Variants of a minibinder against SUMO

The target was small ubiquitin-related modifier (SUMO), a protein that cells attach to other proteins to regulate them. The site lay along the edge of its β-sheet and in the groove between that sheet and a neighboring helix.

Target sequence: VANKKPKEGVKTENNDHINLKVVGQDSSVVQFKIKRHTPLSKLMKCLSMRQIRFQFDGQPINETDTPAQLEMEDEDTIDVFQQQTGSVC

Starting binder, 93 residues: SYVLREYIVSFEIISDGEVFPFNIPVTLEVEEEMGERERRRVRRRLEEIQDLLSFFAATRLILLRRQGVTSRAELMRLIRQALRRFIRVMLNN

In silico complex, binder last:
Amino acid sequence: VANKKPKEGVKTENNDHINLKVVGQDSSVVQFKIKRHTPLSKLMKCLSMRQIRFQFDGQPINETDTPAQLEMEDEDTIDVFQQQTGSVC
Amino acid sequence: SYVLREYIVSFEIISDGEVFPFNIPVTLEVEEEMGERERRRVRRRLEEIQDLLSFFAATRLILLRRQGVTSRAELMRLIRQALRRFIRVMLNN
Repeated sequence: VANKKPKEGVKTENNDHINLKVVGQDSSVVQFKIKRHTPLSKLMKCLSMRQIRFQFDGQPINETDTPAQLEMEDEDTIDVFQQQTGSVC
Repeated sequence: SYVLREYIVSFEIISDGEVFPFNIPVTLEVEEEMGERERRRVRRRLEEIQDLLSFFAATRLILLRRQGVTSRAELMRLIRQALRRFIRVMLNN
């Protein structure tokens, strides 16, 4: 007899964490852990992160987005972009 | 009434198979009498902080390496410094 899915009656403390990767424009990658319900966007308010944009699947990440809302899965990537400093001439 | 308590938030980030561990002190205002509800609030807050610091540190590592910082010791120093500043700005403590 096959058992039902493993969400029955047992709590596991770190099952909500996923491994995400931040990928720079030079293809460098850094991995970190985060819960699926943690808002990603508080970094946008920090002045030390000035001129930084984050995208998932080509879409900008908004202030209230969480990995769960964006349907991120383990090992997914977040793209990091630094704003261009040059003017158009 | 509230008091200040210091907690150590620990996490790691990984780049090219190299592990960068951090142990960052964070000060929170907590109720002087720590009932079950206050303990849950503090735990949830510390878990949120851990997640944000992890994301912030990963982003800083990418940016610092792009800026030409290659020494592990210097990367760790600069990221720790940035993390402490981030805590003050984002957490209102």

All structures were modeled, so every binding effect is a prediction and not a measurement. The binder met the target with its first strand and two helices. Each mutant was made by editing the parent, the best binder up to that point, and was compared with it.

The first mutant had glutamate in place of Ile62, a first-helix residue that rested on target Val22, Gly24 and Val30. It was predicted to bind less tightly than the parent. The glutamate hydrogen-bonded to target Ser28 and the Gly24 backbone, but lost Val30 and lay near Asp26. Charge repulsion and lost nonpolar contact probably outweighed the new bonds.

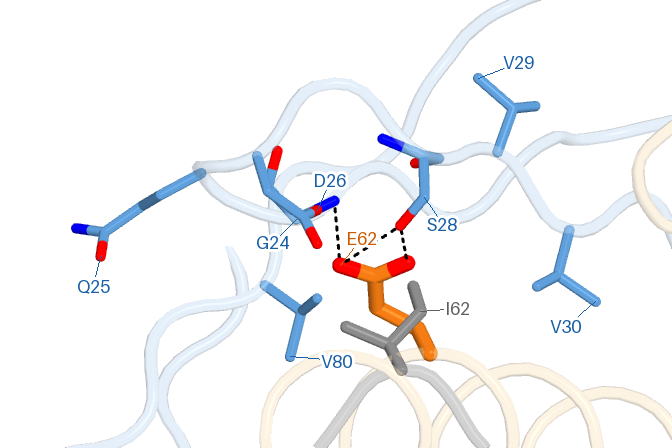
Glutamate (orange) in place of binder Ile62 (gray), with target residues including Gly24, Asp26, Ser28 and Val30 in blue. Only one of the repeated predictions is pictured each time, with dashes for its possible hydrogen bonds; only those that persist from model to model count as bonds in the text.

Next came glutamine in place of Glu48, which formed a salt bridge from the first helix to target Lys42. With this edit, the modeled interaction stayed about the same. The glutamine only grazed target Thr38 and Pro39, suggesting that the bridge had contributed little.

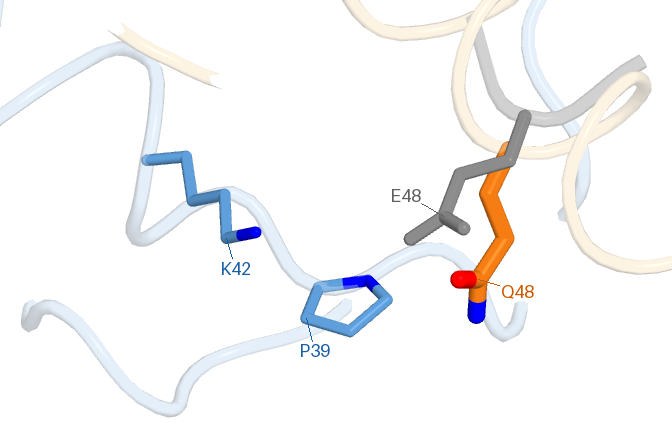
Glutamine in place of binder Glu48, with target Pro39 and Lys42.

On the strand, asparagine went in place of Ile14, whose backbone paired with that of target Gln31. The predicted effect was negligible. The hydrogen bond survived, presumably because backbone pairing did not require the isoleucine side chain.

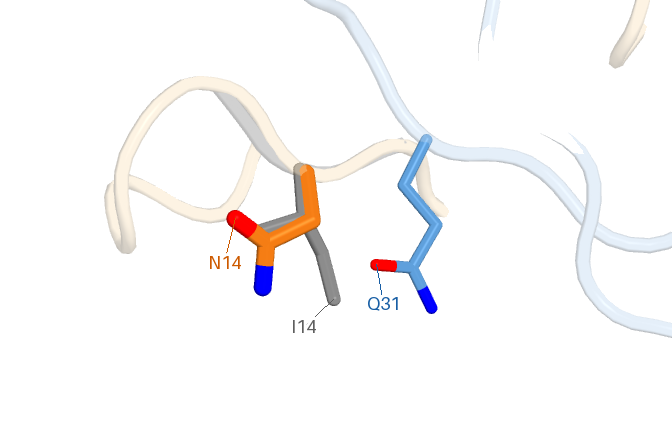
Asparagine in place of binder Ile14, beside target Gln31.

Another mutant carried glutamine in place of Ser54, a first-helix residue lying against target Phe32. The complex was predicted to be far weaker than the parent's. The glutamine kept that contact and bonded to the target's Lys33 backbone, but binder Asp51 lost target His17 and binder Leu52 lost target Thr38. The longer side chain may have displaced its neighbors.

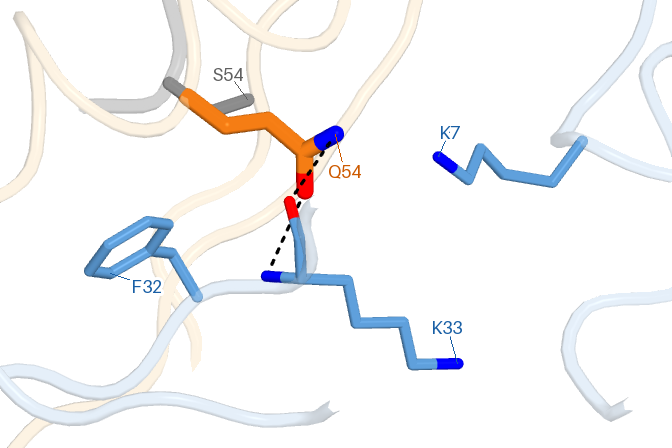
Glutamine in place of binder Ser54, with target Lys7, Phe32 and Lys33.

Asparagine was tried in place of Phe55, which reached from the first helix to target Val22, Phe32, Leu40, Leu43, Phe54 and Ile78. Predicted binding weakened sharply. No reliable arrangement of the complex emerged; a small polar amide was probably a poor filling for this hydrophobic pocket.

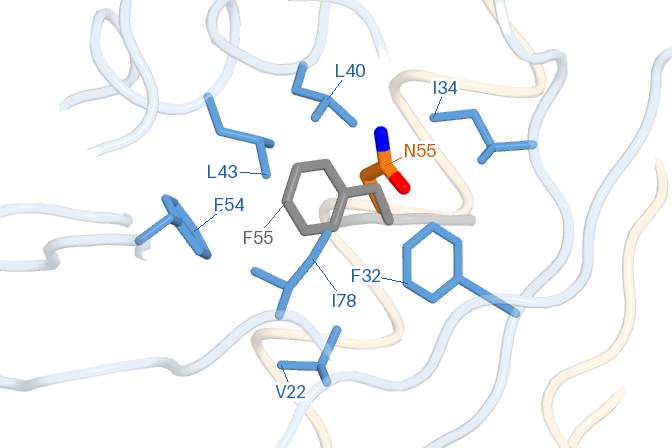
Asparagine in place of binder Phe55, laid onto the parent's pose among target Val22, Phe32, Leu43 and Phe54.

Tyrosine then went in place of Gln50, a first-helix residue that just brushed target His17. The computed verdict was strongly detrimental. The ring settled against that histidine, while binder Leu52 lost target Thr38 and binder Phe55 lost target Ile78. The helix may have shifted, though these small changes hardly explained so large a drop.

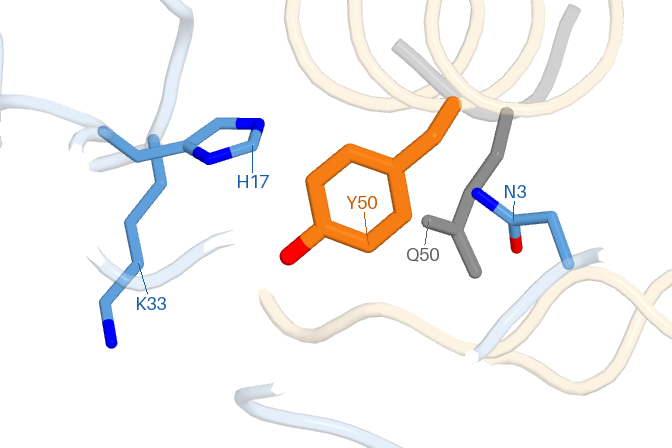
Tyrosine in place of binder Gln50, with target Asn3, His17 and Lys33.

The next edit put isoleucine in place of Asp51. This first-helix aspartate hydrogen-bonded to target His17, Thr38 and the Lys35 backbone, and also touched Ile34. The mutant was expected to bind far less tightly than the parent. It could not be placed with confidence, perhaps because a branched hydrocarbon offered those polar groups no partner.

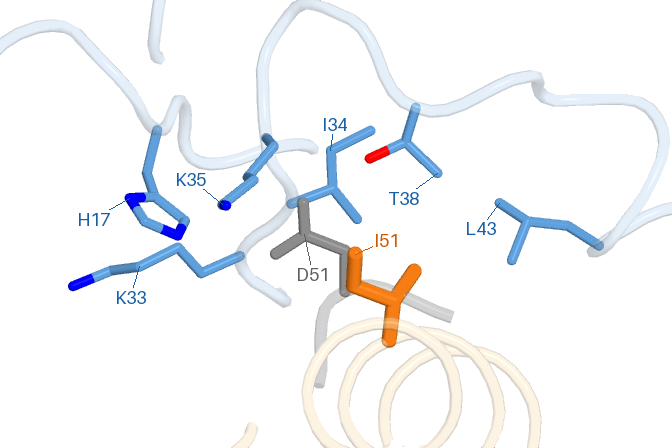
Isoleucine in place of binder Asp51, with target His17, Ile34, Lys35 and Thr38.

A double mutant had tyrosine in place of that same Asp51 and tyrosine in place of Arg60, a first-helix residue skimming target Ser48 and Met49. Once both were introduced, the modeled interaction weakened. Binder Tyr51 bonded to target His17 but not to Thr38 or the Lys35 backbone, and binder Tyr60 engaged target Arg50. The missing bonds may have mattered, but the two effects could not be separated.

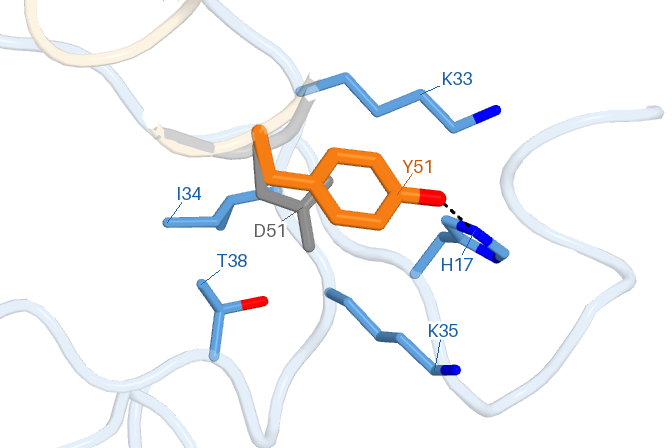
Tyrosine in place of binder Asp51, with target His17, Ile34, Lys35 and Thr38.

Glutamine in place of Asp51 also altered the partner of target His17, Lys35 and Thr38. The prediction was strongly unfavorable. No dependable pose was found. Polarity alone seemed insufficient here, and side-chain shape probably counted too.

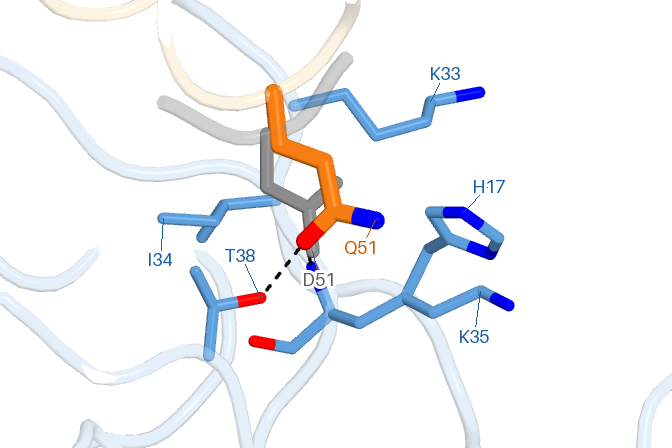
Glutamine in place of binder Asp51, with target His17, Lys33, Lys35 and Thr38.

Histidine in place of Ile14, the backbone partner of target Gln31, came with leucine in place of Ala58, a first-helix residue against target Val30 and Phe32. This mutant was predicted to bind much more weakly than the parent. Its placement was uncertain. Leucine may have crowded the target's sheet, although the histidine could also have been responsible.

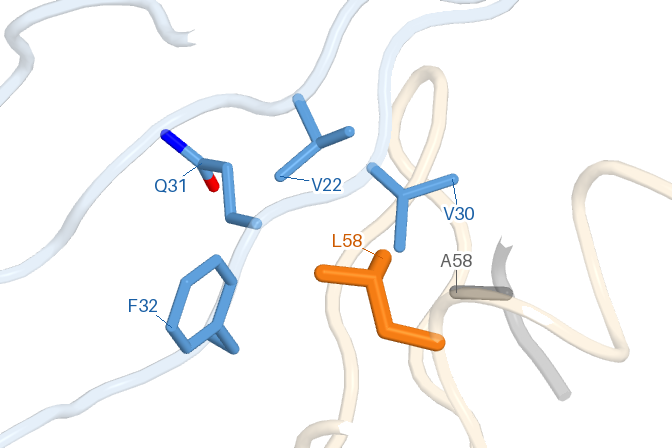
Leucine in place of binder Ala58, with target Val22, Val30, Gln31 and Phe32.

On the second helix, isoleucine went in place of Met90, which leaned on target Lys42. The computed interaction persisted essentially unaltered. Isoleucine made no consistent target contact, so the methionine's contact appeared dispensable.

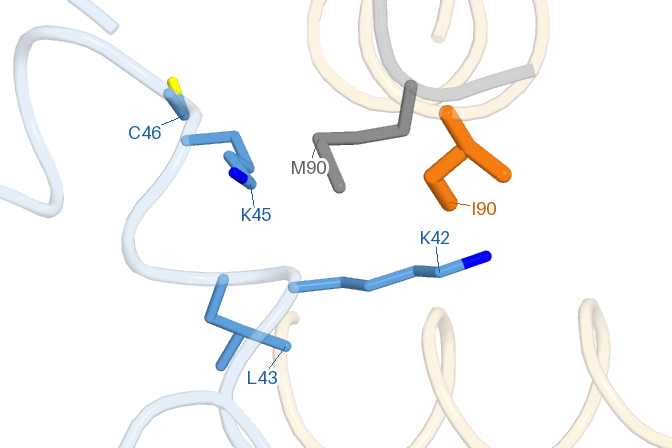
Isoleucine in place of binder Met90, with target Lys42, Leu43, Lys45 and Cys46.

Leucine was tried in place of Ile62, over target Val22, Gly24 and Val30. The predicted verdict was neutral. Leucine kept those contacts and added target Val23, Ser28, Val29 and Val80. Unlike glutamate, it preserved the nonpolar character, which seemed to matter more than the breadth of contact.

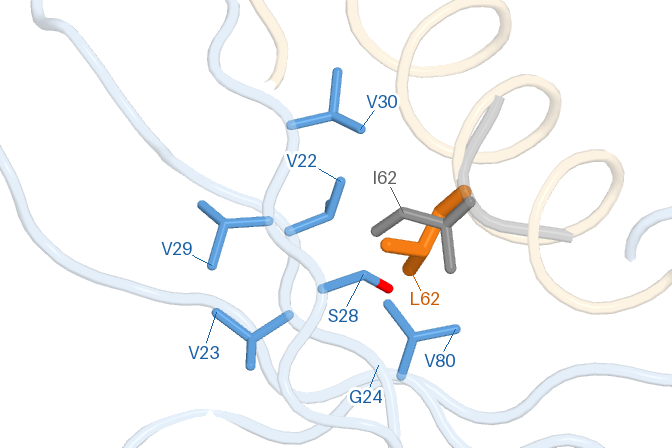
Leucine in place of binder Ile62, with target Val22, Gly24, Val30 and Val80.

Histidine in place of Asp51, beside target His17, Lys35 and Thr38, was combined with leucine in place of Phe56, a first-helix residue touching target Leu43 and Met49. The complex was predicted to be far tighter than the parent's, and both edits were carried forward. The histidine bonded to the target's Lys33 backbone and lay against Ile34, Lys35 and Thr38. The leucine met target Leu43 and Leu47, while binder Leu52 gained target Leu40 and Leu43. Together the edits may have seated the helix better in the groove.

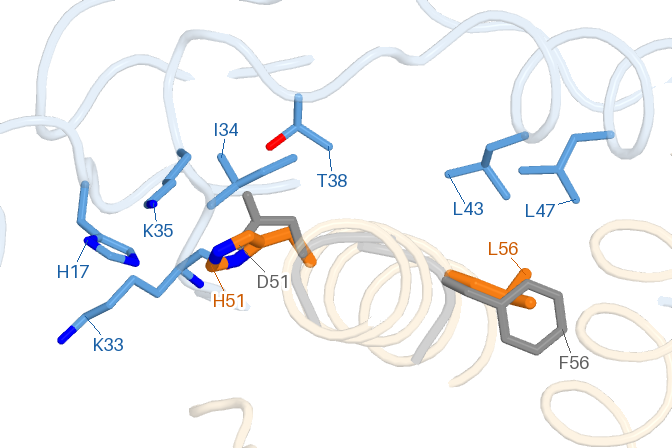
Histidine in place of binder Asp51 and leucine in place of binder Phe56, with target Lys33, Thr38, Leu43 and Leu47.

In this new parent, tyrosine went in place of Phe55, whose pocket now also included target Met44. The modeled interaction weakened greatly, leaving no trustworthy pose. As with asparagine, the pocket probably disfavored a polar group, even on an aromatic ring.

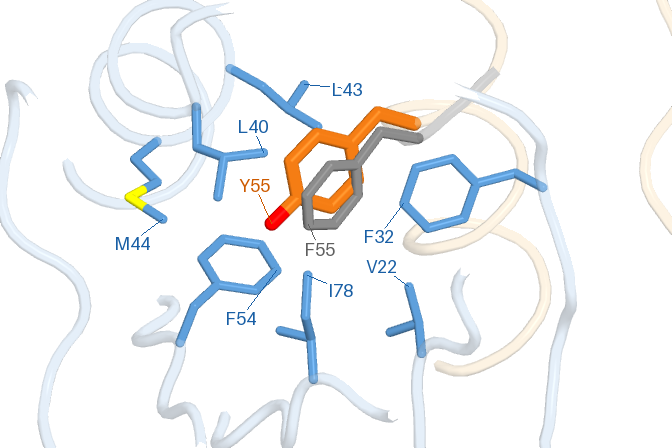
Tyrosine in place of binder Phe55, among target Val22, Phe32, Met44, Phe54 and Ile78.

Serine followed in place of Leu63, a first-helix residue contacting target Ile52 and Gln82. The computed effect was severely detrimental. The binding geometry was unresolved, but serine was probably too short and polar to cover this patch.

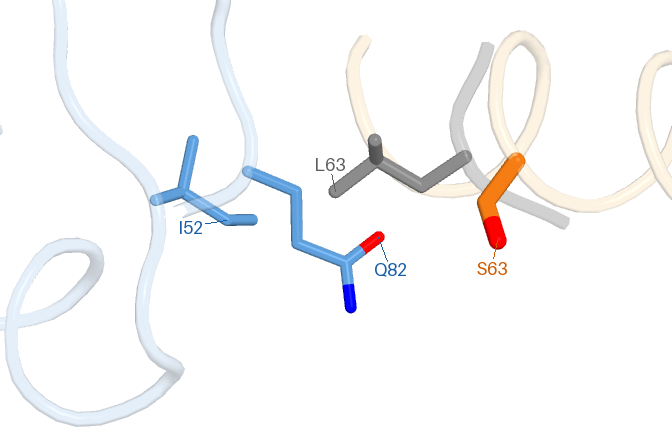
Serine in place of binder Leu63, with target Ile52 and Gln82.

Two first-helix edits came together: tyrosine in place of Leu61, which touched target Val30, and valine in place of Arg66, which hydrogen-bonded to target Gln25. The mutant was predicted to bind far less tightly than the parent. Tyrosine kept the old contact, whereas valine lay against target Asp26, and binder His51 lost its bond to the target's Lys33 backbone. Lost hydrogen bonds may have contributed, but neither edit was tested alone.

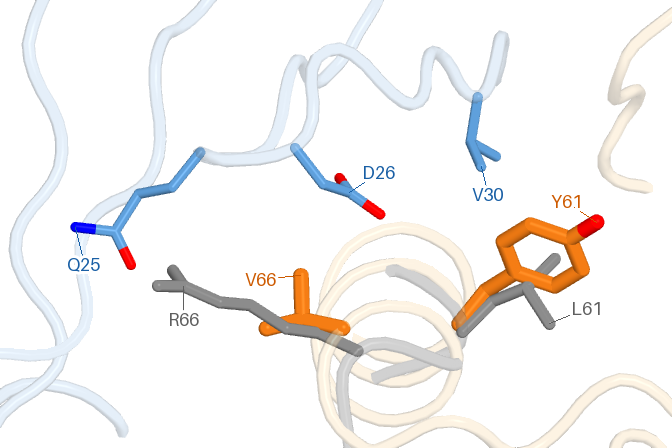
Tyrosine in place of binder Leu61 and valine in place of binder Arg66, with target Gln25, Asp26 and Val30.

Phenylalanine went in place of Val89, a second-helix residue with no lasting target contact. Once it was introduced, the predicted interaction strengthened, and this mutant became the parent. The ring reached target Lys42, Lys45 and Cys46, and binder Asn93 gained a backbone hydrogen bond to target Lys42. The larger side chain likely spanned a gap to the nonpolar stems of the lysines.

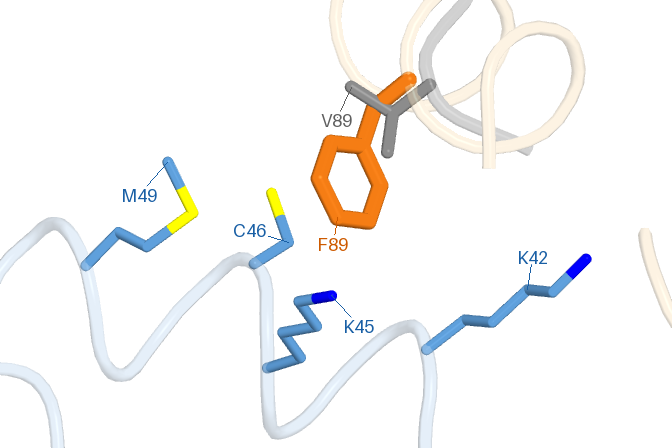
Phenylalanine in place of binder Val89, with target Lys42, Lys45, Cys46 and Met49.

Isoleucine in place of Leu56, which touched target Leu43 and Leu47, was paired with methionine in place of Arg85, a second-helix residue near the like-charged target Arg50. The predicted verdict was strongly detrimental. Isoleucine kept both contacts, methionine scarcely reached the target arginine, and binder Phe86 lost target Lys42. The contacts did not explain the size of the loss. A β-branched side chain may have suited the helix poorly, but either edit could have been the cause.

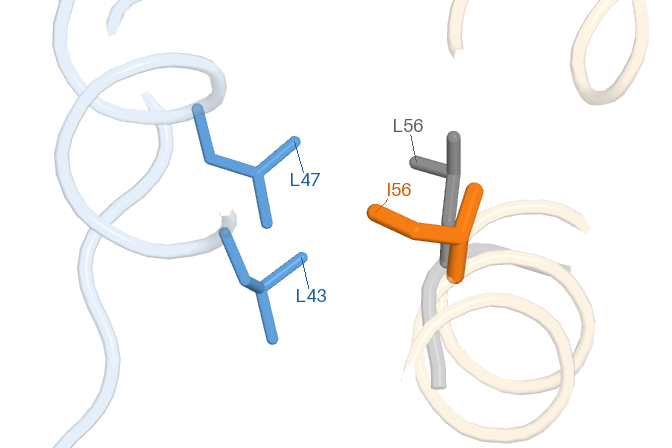
Isoleucine in place of binder Leu56, with target Leu43 and Leu47.

Phenylalanine in place of Leu56 restored the starting residue beside target Leu43 and Leu47. This mutant was predicted to bind about as tightly as the parent, which was retained. Both contacts remained. That pointed to binder His51 as the main source of the earlier paired gain, although binder Phe89 was now present too.

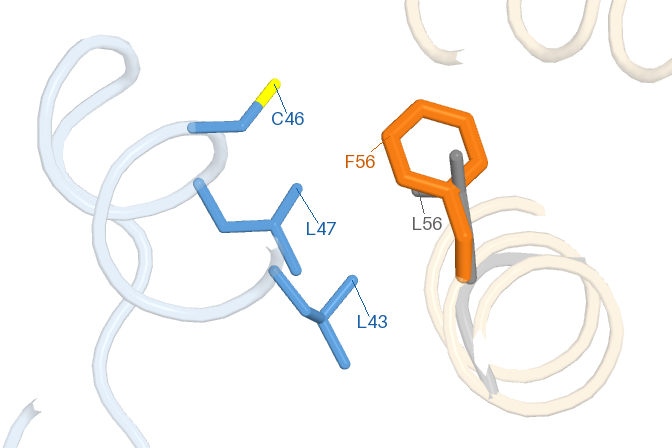
Phenylalanine in place of binder Leu56, with target Leu43, Cys46 and Leu47.

The best design overall had histidine in place of Asp51, leucine in place of Phe56 and phenylalanine in place of Val89. It was predicted to bind far better than the start, with a confidently modeled interface.

Final sequence: SYVLREYIVSFEIISDGEVFPFNIPVTLEVEEEMGERERRRVRRRLEEIQHLLSFLAATRLILLRRQGVTSRAELMRLIRQALRRFIRFMLNN

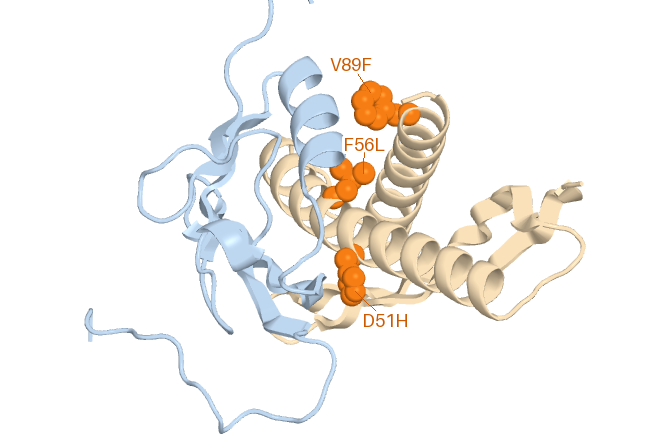
The whole final complex, with the target pale blue, the binder pale orange and side chains that differ from the start as orange spheres.

The predictions favored a binder that paired its strand with the target backbone at Gln31 and filled the groove with a largely nonpolar helix face. On the binder, that meant phenylalanine at 55, leucine at 63, isoleucine or leucine at 62, and leucine or phenylalanine at 56. At the rim they favored histidine at binder position 51, a compact ring able both to pack and to hydrogen-bond, and phenylalanine at 89 against the target's helix. Binder positions 14, 48 and 90 tolerated the single edits tried.

The predictions disfavored polar groups at binder positions 55, 62 and 63, isoleucine or glutamine at 51, and the larger side chains tried at 50, 54 and, less certainly, 58. Added contacts did not by themselves improve predicted binding, particularly when existing ones were lost in exchange.